Mutating a nanobody against a DUF4258 domain-containing protein

The target, a DUF4258 domain-containing protein: MIVESIRLRRKIKEKIETKHSITLIEIEKVLLENNPKFRKAKDCFIGMGLWKRHLTIFFNYNAKVKEAGIITAYPSSKWQIKLYKQMK

The starting nanobody, numbered sequentially along its chain: QVQLVQSGGGLVQAGGSLRLSCAASVRLSSLAFIGWYRQAPGKQRELVADINSDGDPFYADSGKGRFTISRDNAKNTVYLQMNRLKPEDTAVYYCHAQWPLDPSREAWGQGTQVTVSS

Predicted structure:
């Protein structure tokens, strides 16, 4: 999977910034640039990666335009960091 | 609270097989992932295999080609078939479930010992 752009709606941006101090720049650096690892979950995708800190990002993917519509984002748990290191 | 009840495990000679089971108290289709981690003595807990809600498996390198994860949705149970076991597979195996959209929402089984003797 390749992500070329991010859609981050205002409500979701405010939630993520309030709860976790996560910015659009961090999401972009992880998903577009810094060796992200992807997994398909129930009705969405999960992107994991490290820029200044390790993030786990839940998104809907539009494959036609390679756009990630952000649902939420969190600092990665200990187990997610370990999983990321086990993925190729 | 979600319960993950593990069964299977035990002592087996190298080259043998074991099947682990994990019964969940919720529908497997409600989970993002369910599967197994393991922790060998003096090692950190590591992913072995999991399966997503669509039935797509992921295998860590340690058991790739020897282990098979499967699910029975009617019984809310996942299985790990472990073949050609090696002493290096000796560990406590933990069932693990993760919900969508919240990485902190997860559950662990009680653990089961797998011991592979030479």
């Amino acid at each position: 999977m390749i992500v070329e752009s991010i859609r981050l709606r205002r409500k979701i941006k405010e939630k993520i910034e309030t709860k976790h101090s996560i910015t659009l720049i961090e999401i972009e650096k992880v998903l577009l640039e810094n060796n992200p690892k992807f997994r398909k979950a129930k009705d969405c995708f999960i992107g994991m990666g490290l820029w200044k800190r390790h993030l786990t990002i839940f998104f809907n993917y539009n494959a036609k335009v390679k756009e990630a519509g952000i649902i939420t984002a969190y600092p990665s748990s200990k187990w997610q960091i370990k999983l990321y290191k086990q993925m190729k | 609270q979600v319960q993950l009840v593990q069964s299977g495990g035990g002592l087996v000679q190298a080259g043998g097989s074991l099947r682990l089971s994990c019964a969940a108290s919720v529908r497997l289709s409600s989970l993002a992932f369910i599967g197994w981690y393991r922790q060998a003595p003096g090692k950190q807990r590591e992913l072995v295999a999991d399966i997503n809600s669509d039935g797509d498996p992921f295998y860590a390198d340690s058991g790739k080609g020897r282990f098979t994860i499967s699910r029975d949705n009617a019984k809310n149970t996942v299985y790990l078939q472990m073949n050609r076991l090696k002493p290096e597979d000796t560990a406590v195996y933990y069932c693990h479930a993760q919900w969508p959209l919240d990485p902190s929402r997860e559950a662990w089984g009680q653990g089961t010992q797998v011991t592979v003797s030479s």

All structures and binding changes here come from computer prediction, with nothing measured in the lab.

Trial 1 makes L101T and S104P in the binder's CDR3. The parent, here the starting design, has no dependable pose, so neither old residue has known contacts. The variant comes out behind in the prediction. It cannot be placed reliably either, which leaves the result unexplained.

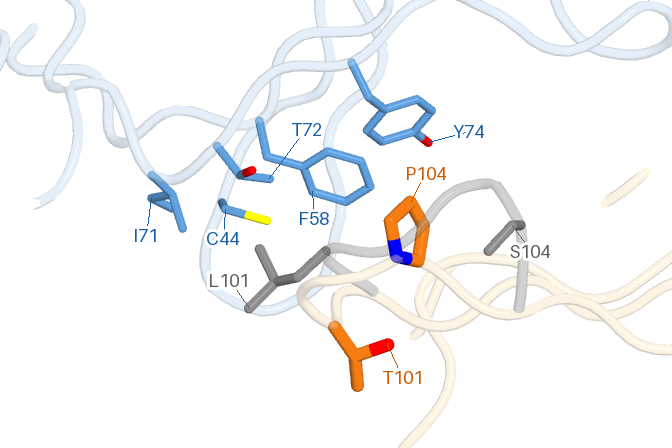
L101T and S104P with target F58, T72 and Y74, showing old side chains in gray, new ones in orange and target residues in blue. Only one of the repeated predictions is pictured each time, with dashes for its possible hydrogen bonds; the text counts only contacts that most of the models share.

Trial 2 changes one residue in each binding loop: F33M in CDR1, D54N in CDR2 and D102W in CDR3. Together they are predicted to impair binding. Two negative charges are gone, but without a settled pose their role cannot be judged.

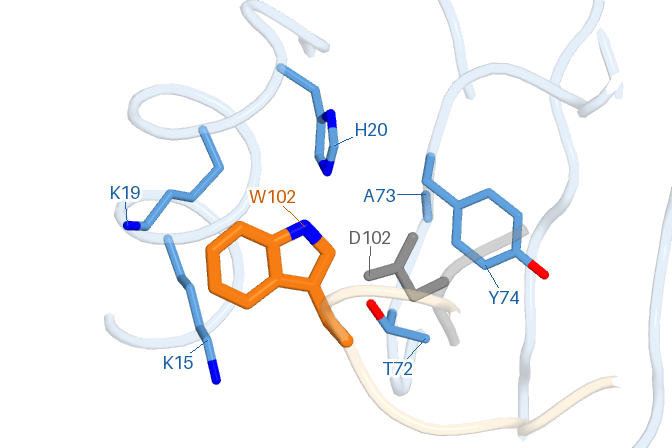
D102W with target K15, K19 and H20, the two designs overlaid.

Trial 3 lengthens a CDR2 acid with D50E and replaces two CDR3 prolines with P100H and P103E. The prediction puts it behind the parent. The loop should be more flexible, yet no trustworthy interface emerges.

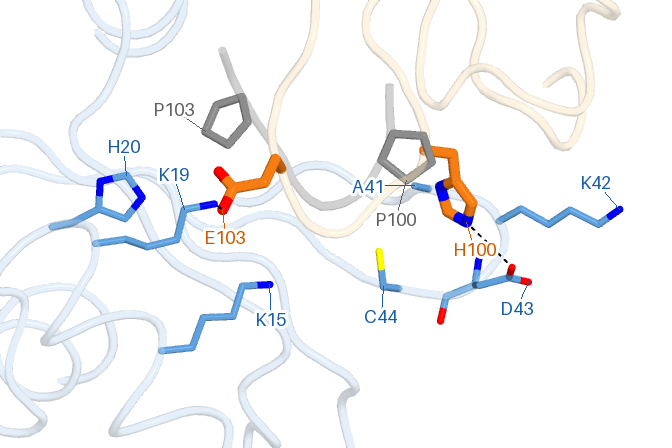
P103E and P100H with target K19, H20 and K42, the two designs overlaid.

Trial 4 combines L31P in CDR1 with D50S and P100S, adding a proline to one loop and removing one from another. This variant falls behind in the prediction, with no dependable contacts to say why.

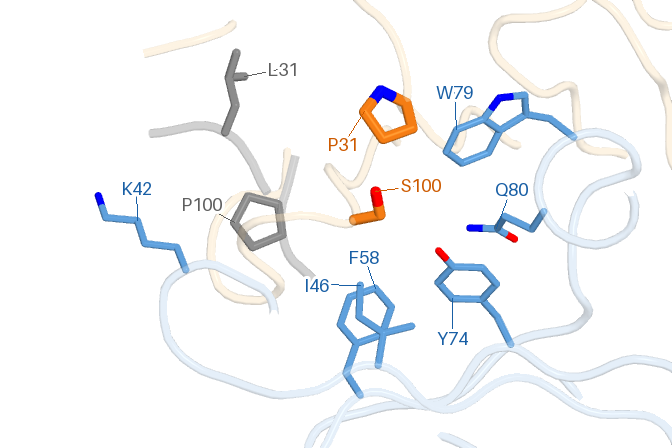
P100S and L31P with target K42, F58 and Y74.

Trial 5 makes S30Y and F33P in CDR1, and R105H in CDR3. Predicted binding is impaired. CDR1 trades one aromatic ring for another three residues earlier, and the pose remains uncertain.

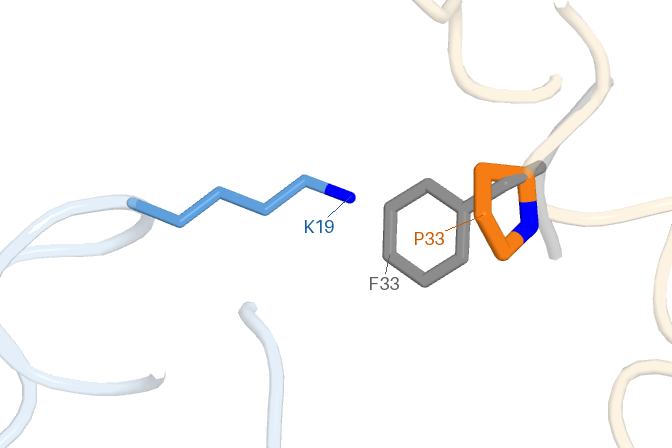
F33P with target K19, the two designs overlaid.

Trial 6 enlarges that CDR1 ring with F33W and removes two acids with D54G and E106H. It comes out behind in the prediction, again without a pose that could explain the loss.

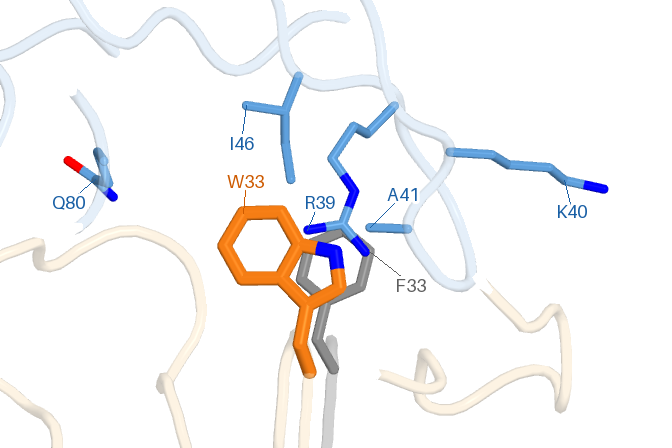
F33W with target R39, K40 and I46.

Trial 7 brings S29T in CDR1, D50N and L101K, making the binder more positive. The set is predicted to impair binding. Where the new side chains sit is unresolved, so charge is only a possible cause.

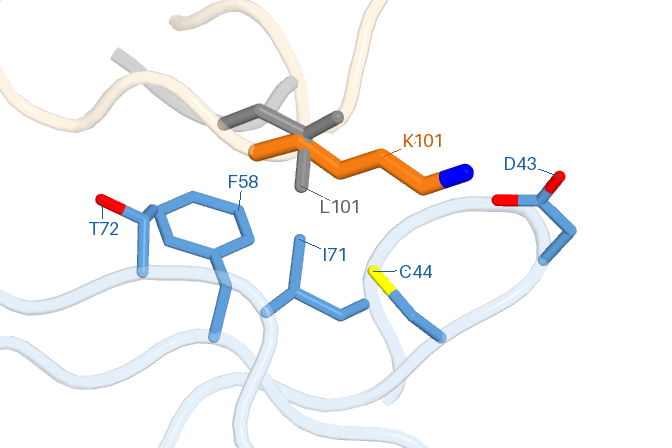
L101K with target D43, C44 and F58.

Trial 8 neutralizes two CDR2 aspartates with D50F and D54N. The parent stays ahead in the prediction, and neither design offers reliable contacts to compare.

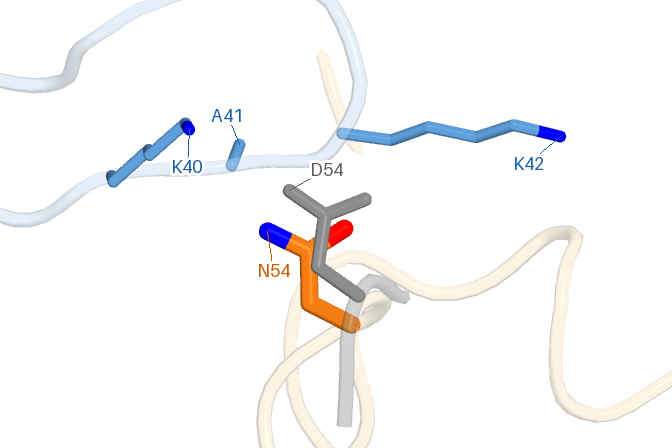
D54N with target K40, A41 and K42.

Trial 9 moves a proline within CDR3 through P100G and S104P, still on the unplaced starting design. It comes out ahead in the prediction and becomes the parent. A credible pose now appears, with binder P104 resting against target Y74 and G100 grazing target F58. Glycine may let the loop bend into place while proline offers a nonpolar face to the tyrosine. S104P also featured in losing trial 1, so its effect may depend on its neighbors.

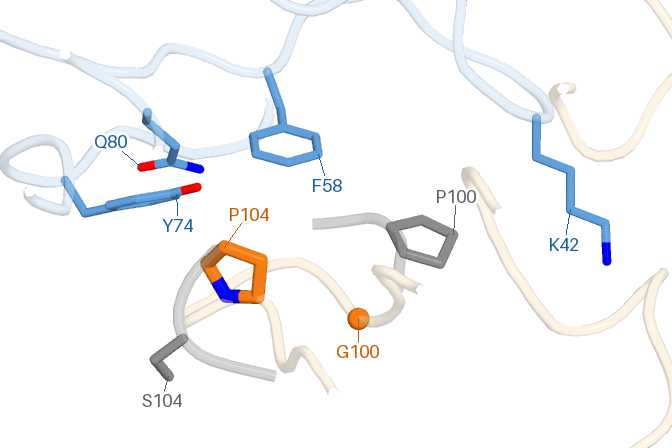
S104P and P100G with target F58 and Y74.

Trial 10 makes D50E and S53L in CDR2. In the parent, D50 forms a salt bridge with target R39, and S53 lies against target K42. The pair is predicted to impair binding severely, and the pose becomes unreliable. Glutamate keeps the charge but may overshoot the arginine, while leucine may crowd the target's K42 loop.

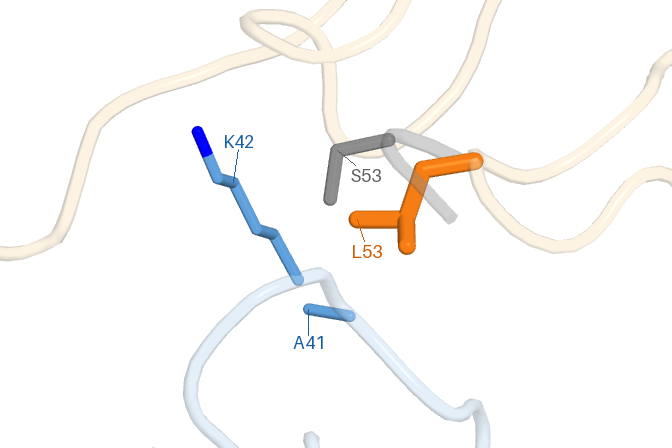
S53L with target A41 and K42.

Trial 11 adds bulk with S53W, G100L and L101W. Binder S53 meets target K42, while G100 brushes target F58 and L101 packs against it. The variant lands far behind in the prediction. No dependable pose survives, which suggests that at least one of these sites lacks room.

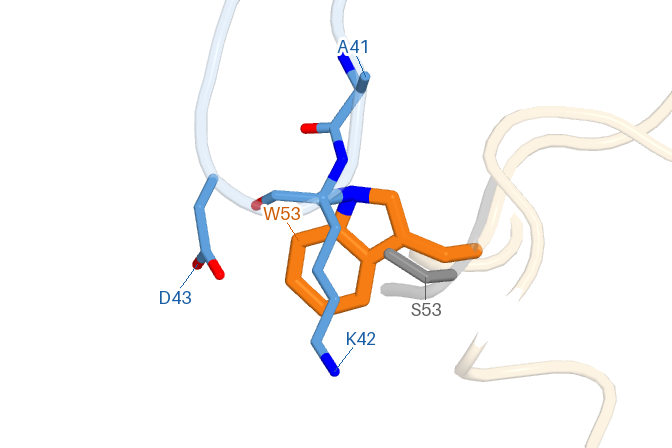
S53W with target A41, K42 and D43.

Trial 12 makes F33I, D54F and D102F. Binder F33 packs against target R39 and I46, and D54 pairs with target K40. Binder D102 forms salt bridges with target K15 and K19, hydrogen bonds with H20, T72 and the K19 backbone, and packs against K19 and T72. Predicted binding suffers badly, and the pose is no longer credible. Phenylalanine can replace neither salt bridges nor side-chain hydrogen bonds, a likely cause, though losing the ring at 33 may also matter.

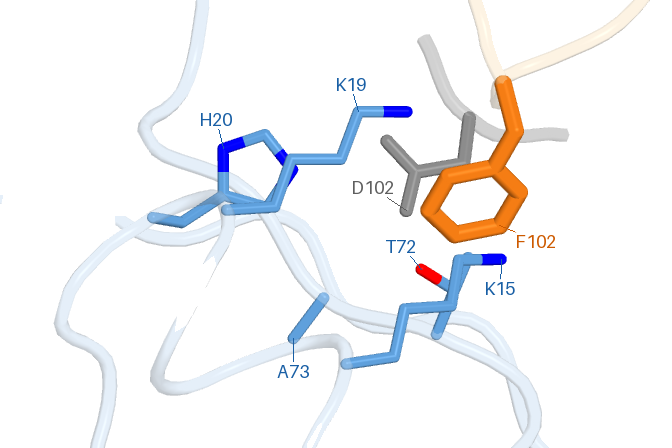
D102F with target K15, K19, H20 and T72, the two designs overlaid.

Trial 13 combines I34M in CDR1 with G100P and P104D. Binder I34 has no lasting target contact, G100 skims target F58, and P104 sits on target Y74. The variant comes out behind in the prediction and loses its reliable pose. Restoring proline at 100 may undo the loop shape gained in trial 9, and aspartate is probably a poor packing partner for the tyrosine.

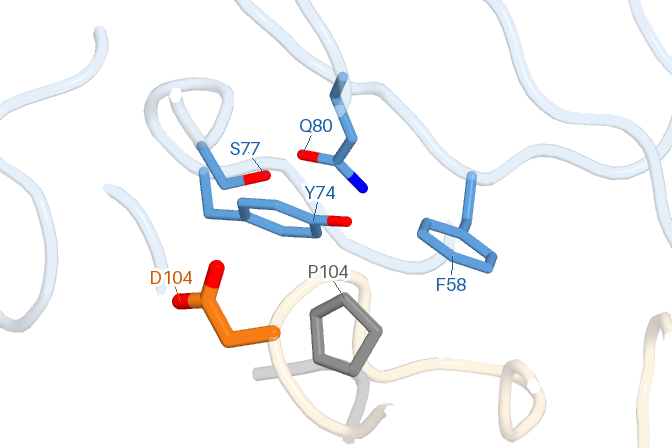
P104D with target F58, Y74 and Q80, the two designs overlaid.

Trial 14 reworks CDR3 with L101T, P104G and E106D. The old residues respectively pack on target F58, pack on Y74 and lightly touch W79. The variant is predicted to improve binding greatly and becomes the parent. Binder D106 now packs against and hydrogen bonds to target W79, and framework E46 gains contact with target K82. Meanwhile T101 has no steady partner, G104 only grazes target Y74, and D102 gives up its salt bridge and packing with target K19 and its hydrogen bond to T72. A more pliable CDR3 may let the binder settle against the target's W79 helix, though no single mutation can be credited.

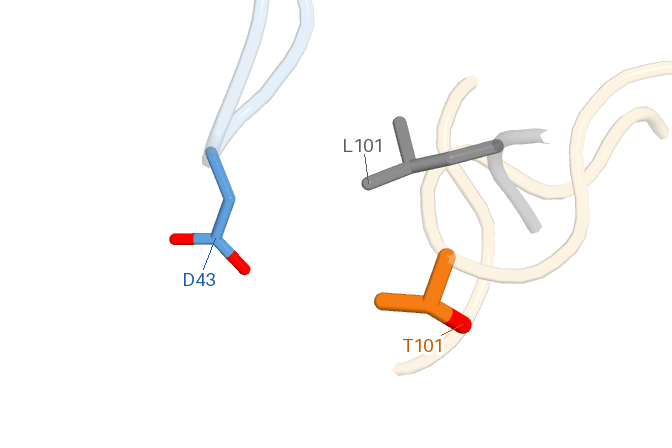
L101T with target D43, the two designs overlaid.

Trial 15 makes S29D, W99S and G100S. All three old residues make only glancing contacts: S29 with target K42, W99 with target F58, and G100 with target C44 and F58. The prediction places the variant ahead, and it becomes the parent. Binder D29 has no steady contact, while S99 just reaches target F58 and S100 just reaches C44. The gain appears next door, where binder Q98 packs on target F58 and hydrogen bonds to Y74. Removing a bulky, little-used tryptophan may give the glutamine room.

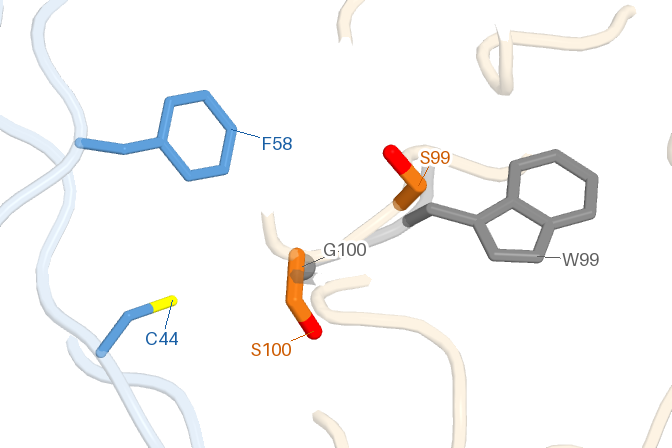
G100S and W99S with target C44 and F58.

Trial 16 tries F33I, D54E and S100Y. Binder F33 lies on target R39 and I46, D54 bridges to K40 and packs on K42, and S100 skims C44. This set is predicted to impair binding heavily, leaving no trustworthy pose. Isoleucine lacks a flat face, glutamate moves the charge outward, and tyrosine may crowd CDR3, so any of them could be responsible.

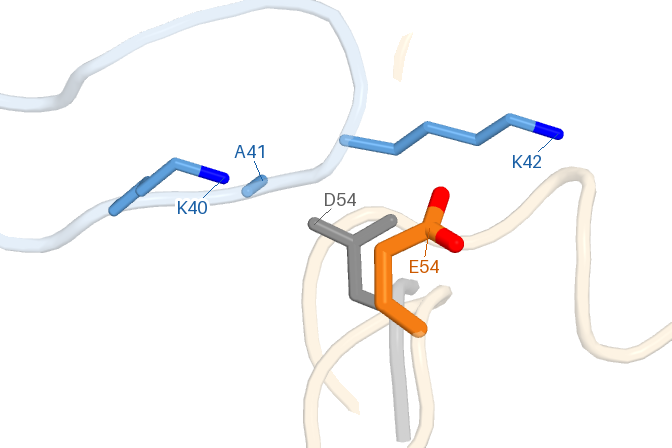
D54E with target K40, A41 and K42, the two designs overlaid.

Trial 17 makes N52Q and S53W in CDR2, and H96M. Binder N52 and S53 hydrogen bond to the backbone of target K40 and K42 respectively, S53 also packs on K42, and H96 rests against target W79. The variant trails far behind in the prediction, with its placement uncertain. Backbone hydrogen bonds demand precise spacing, which longer side chains probably disturb, and methionine gives up the ring that met the tryptophan.

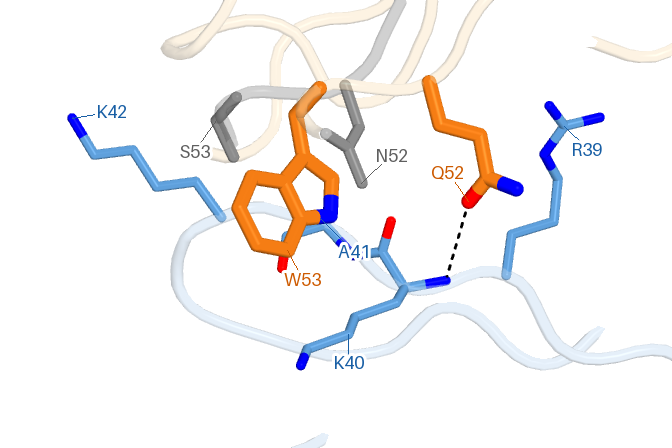
S53W and N52Q with target R39, K40 and K42.

Trial 18 combines F58V, Q98E and G104P. The binder's own F58, in CDR2, lightly touches target R39 and M87. Binder Q98 packs on target F58 and hydrogen bonds to Y74, while G104 has no steady contact. Predicted binding drops sharply, and no reliable pose remains. Glutamate puts a charge against aromatic rings and loses the amide's hydrogen bond donor. Proline at 104 was acceptable in trial 9, but may not suit the reworked loop.

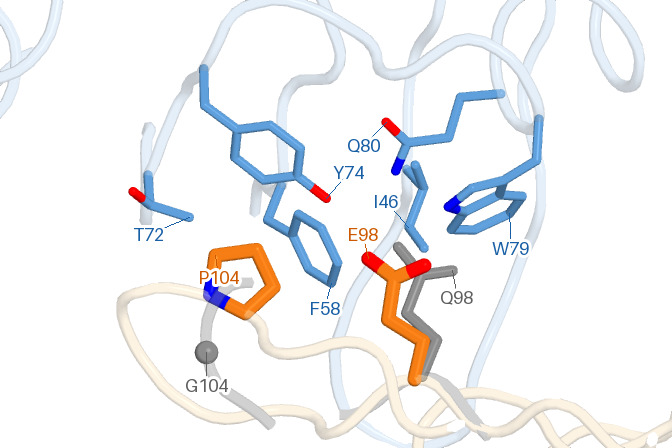
Q98E and G104P with target F58, Y74 and W79, the two designs overlaid.

The best design is the one from trial 15, which carries S29D, W99S, P100S, L101T, S104G and E106D. It comes out far ahead of the start in the prediction, with a moderately confident interface.

Its sequence: QVQLVQSGGGLVQAGGSLRLSCAASVRLDSLAFIGWYRQAPGKQRELVADINSDGDPFYADSGKGRFTISRDNAKNTVYLQMNRLKPEDTAVYYCHAQSSTDPGRDAWGQGTQVTVSS

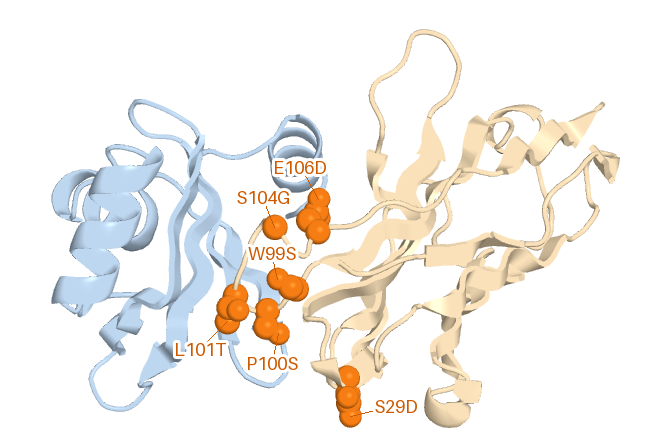
The whole final complex, with the target in pale blue, the binder in pale orange and the changed side chains as orange spheres.

Along the target's basic stretch from R39 to K42, the predictions favor short acidic and polar side chains. Binder D50 pairs with R39 and D54 with K40, N52 and S53 reach the target backbone, and F33 covers R39 and I46. Every variant altering these binder positions falls behind in the prediction, even those that keep the charge, although each carries other mutations too.

On the target's helix, the predictions favor rings around W79, supplied by binder H96 and framework Y37 and W108. Framework E46 meets target K82, and L47 packs on L83 with a backbone hydrogen bond to Q86, though these framework positions are never varied. Target F58 and Y74 are served by the neutral amide of binder Q98.

In CDR3, the predictions favor small residues at 99 to 101 and glycine at 104, which probably help other residues reach the target more than they grip it themselves. The changes to avoid, on the evidence of these combined mutations, are bulk at 53 or 100, proline at 100, lengthening or neutralizing the CDR2 aspartates, losing the phenylalanine at 33, and a negative charge at 98.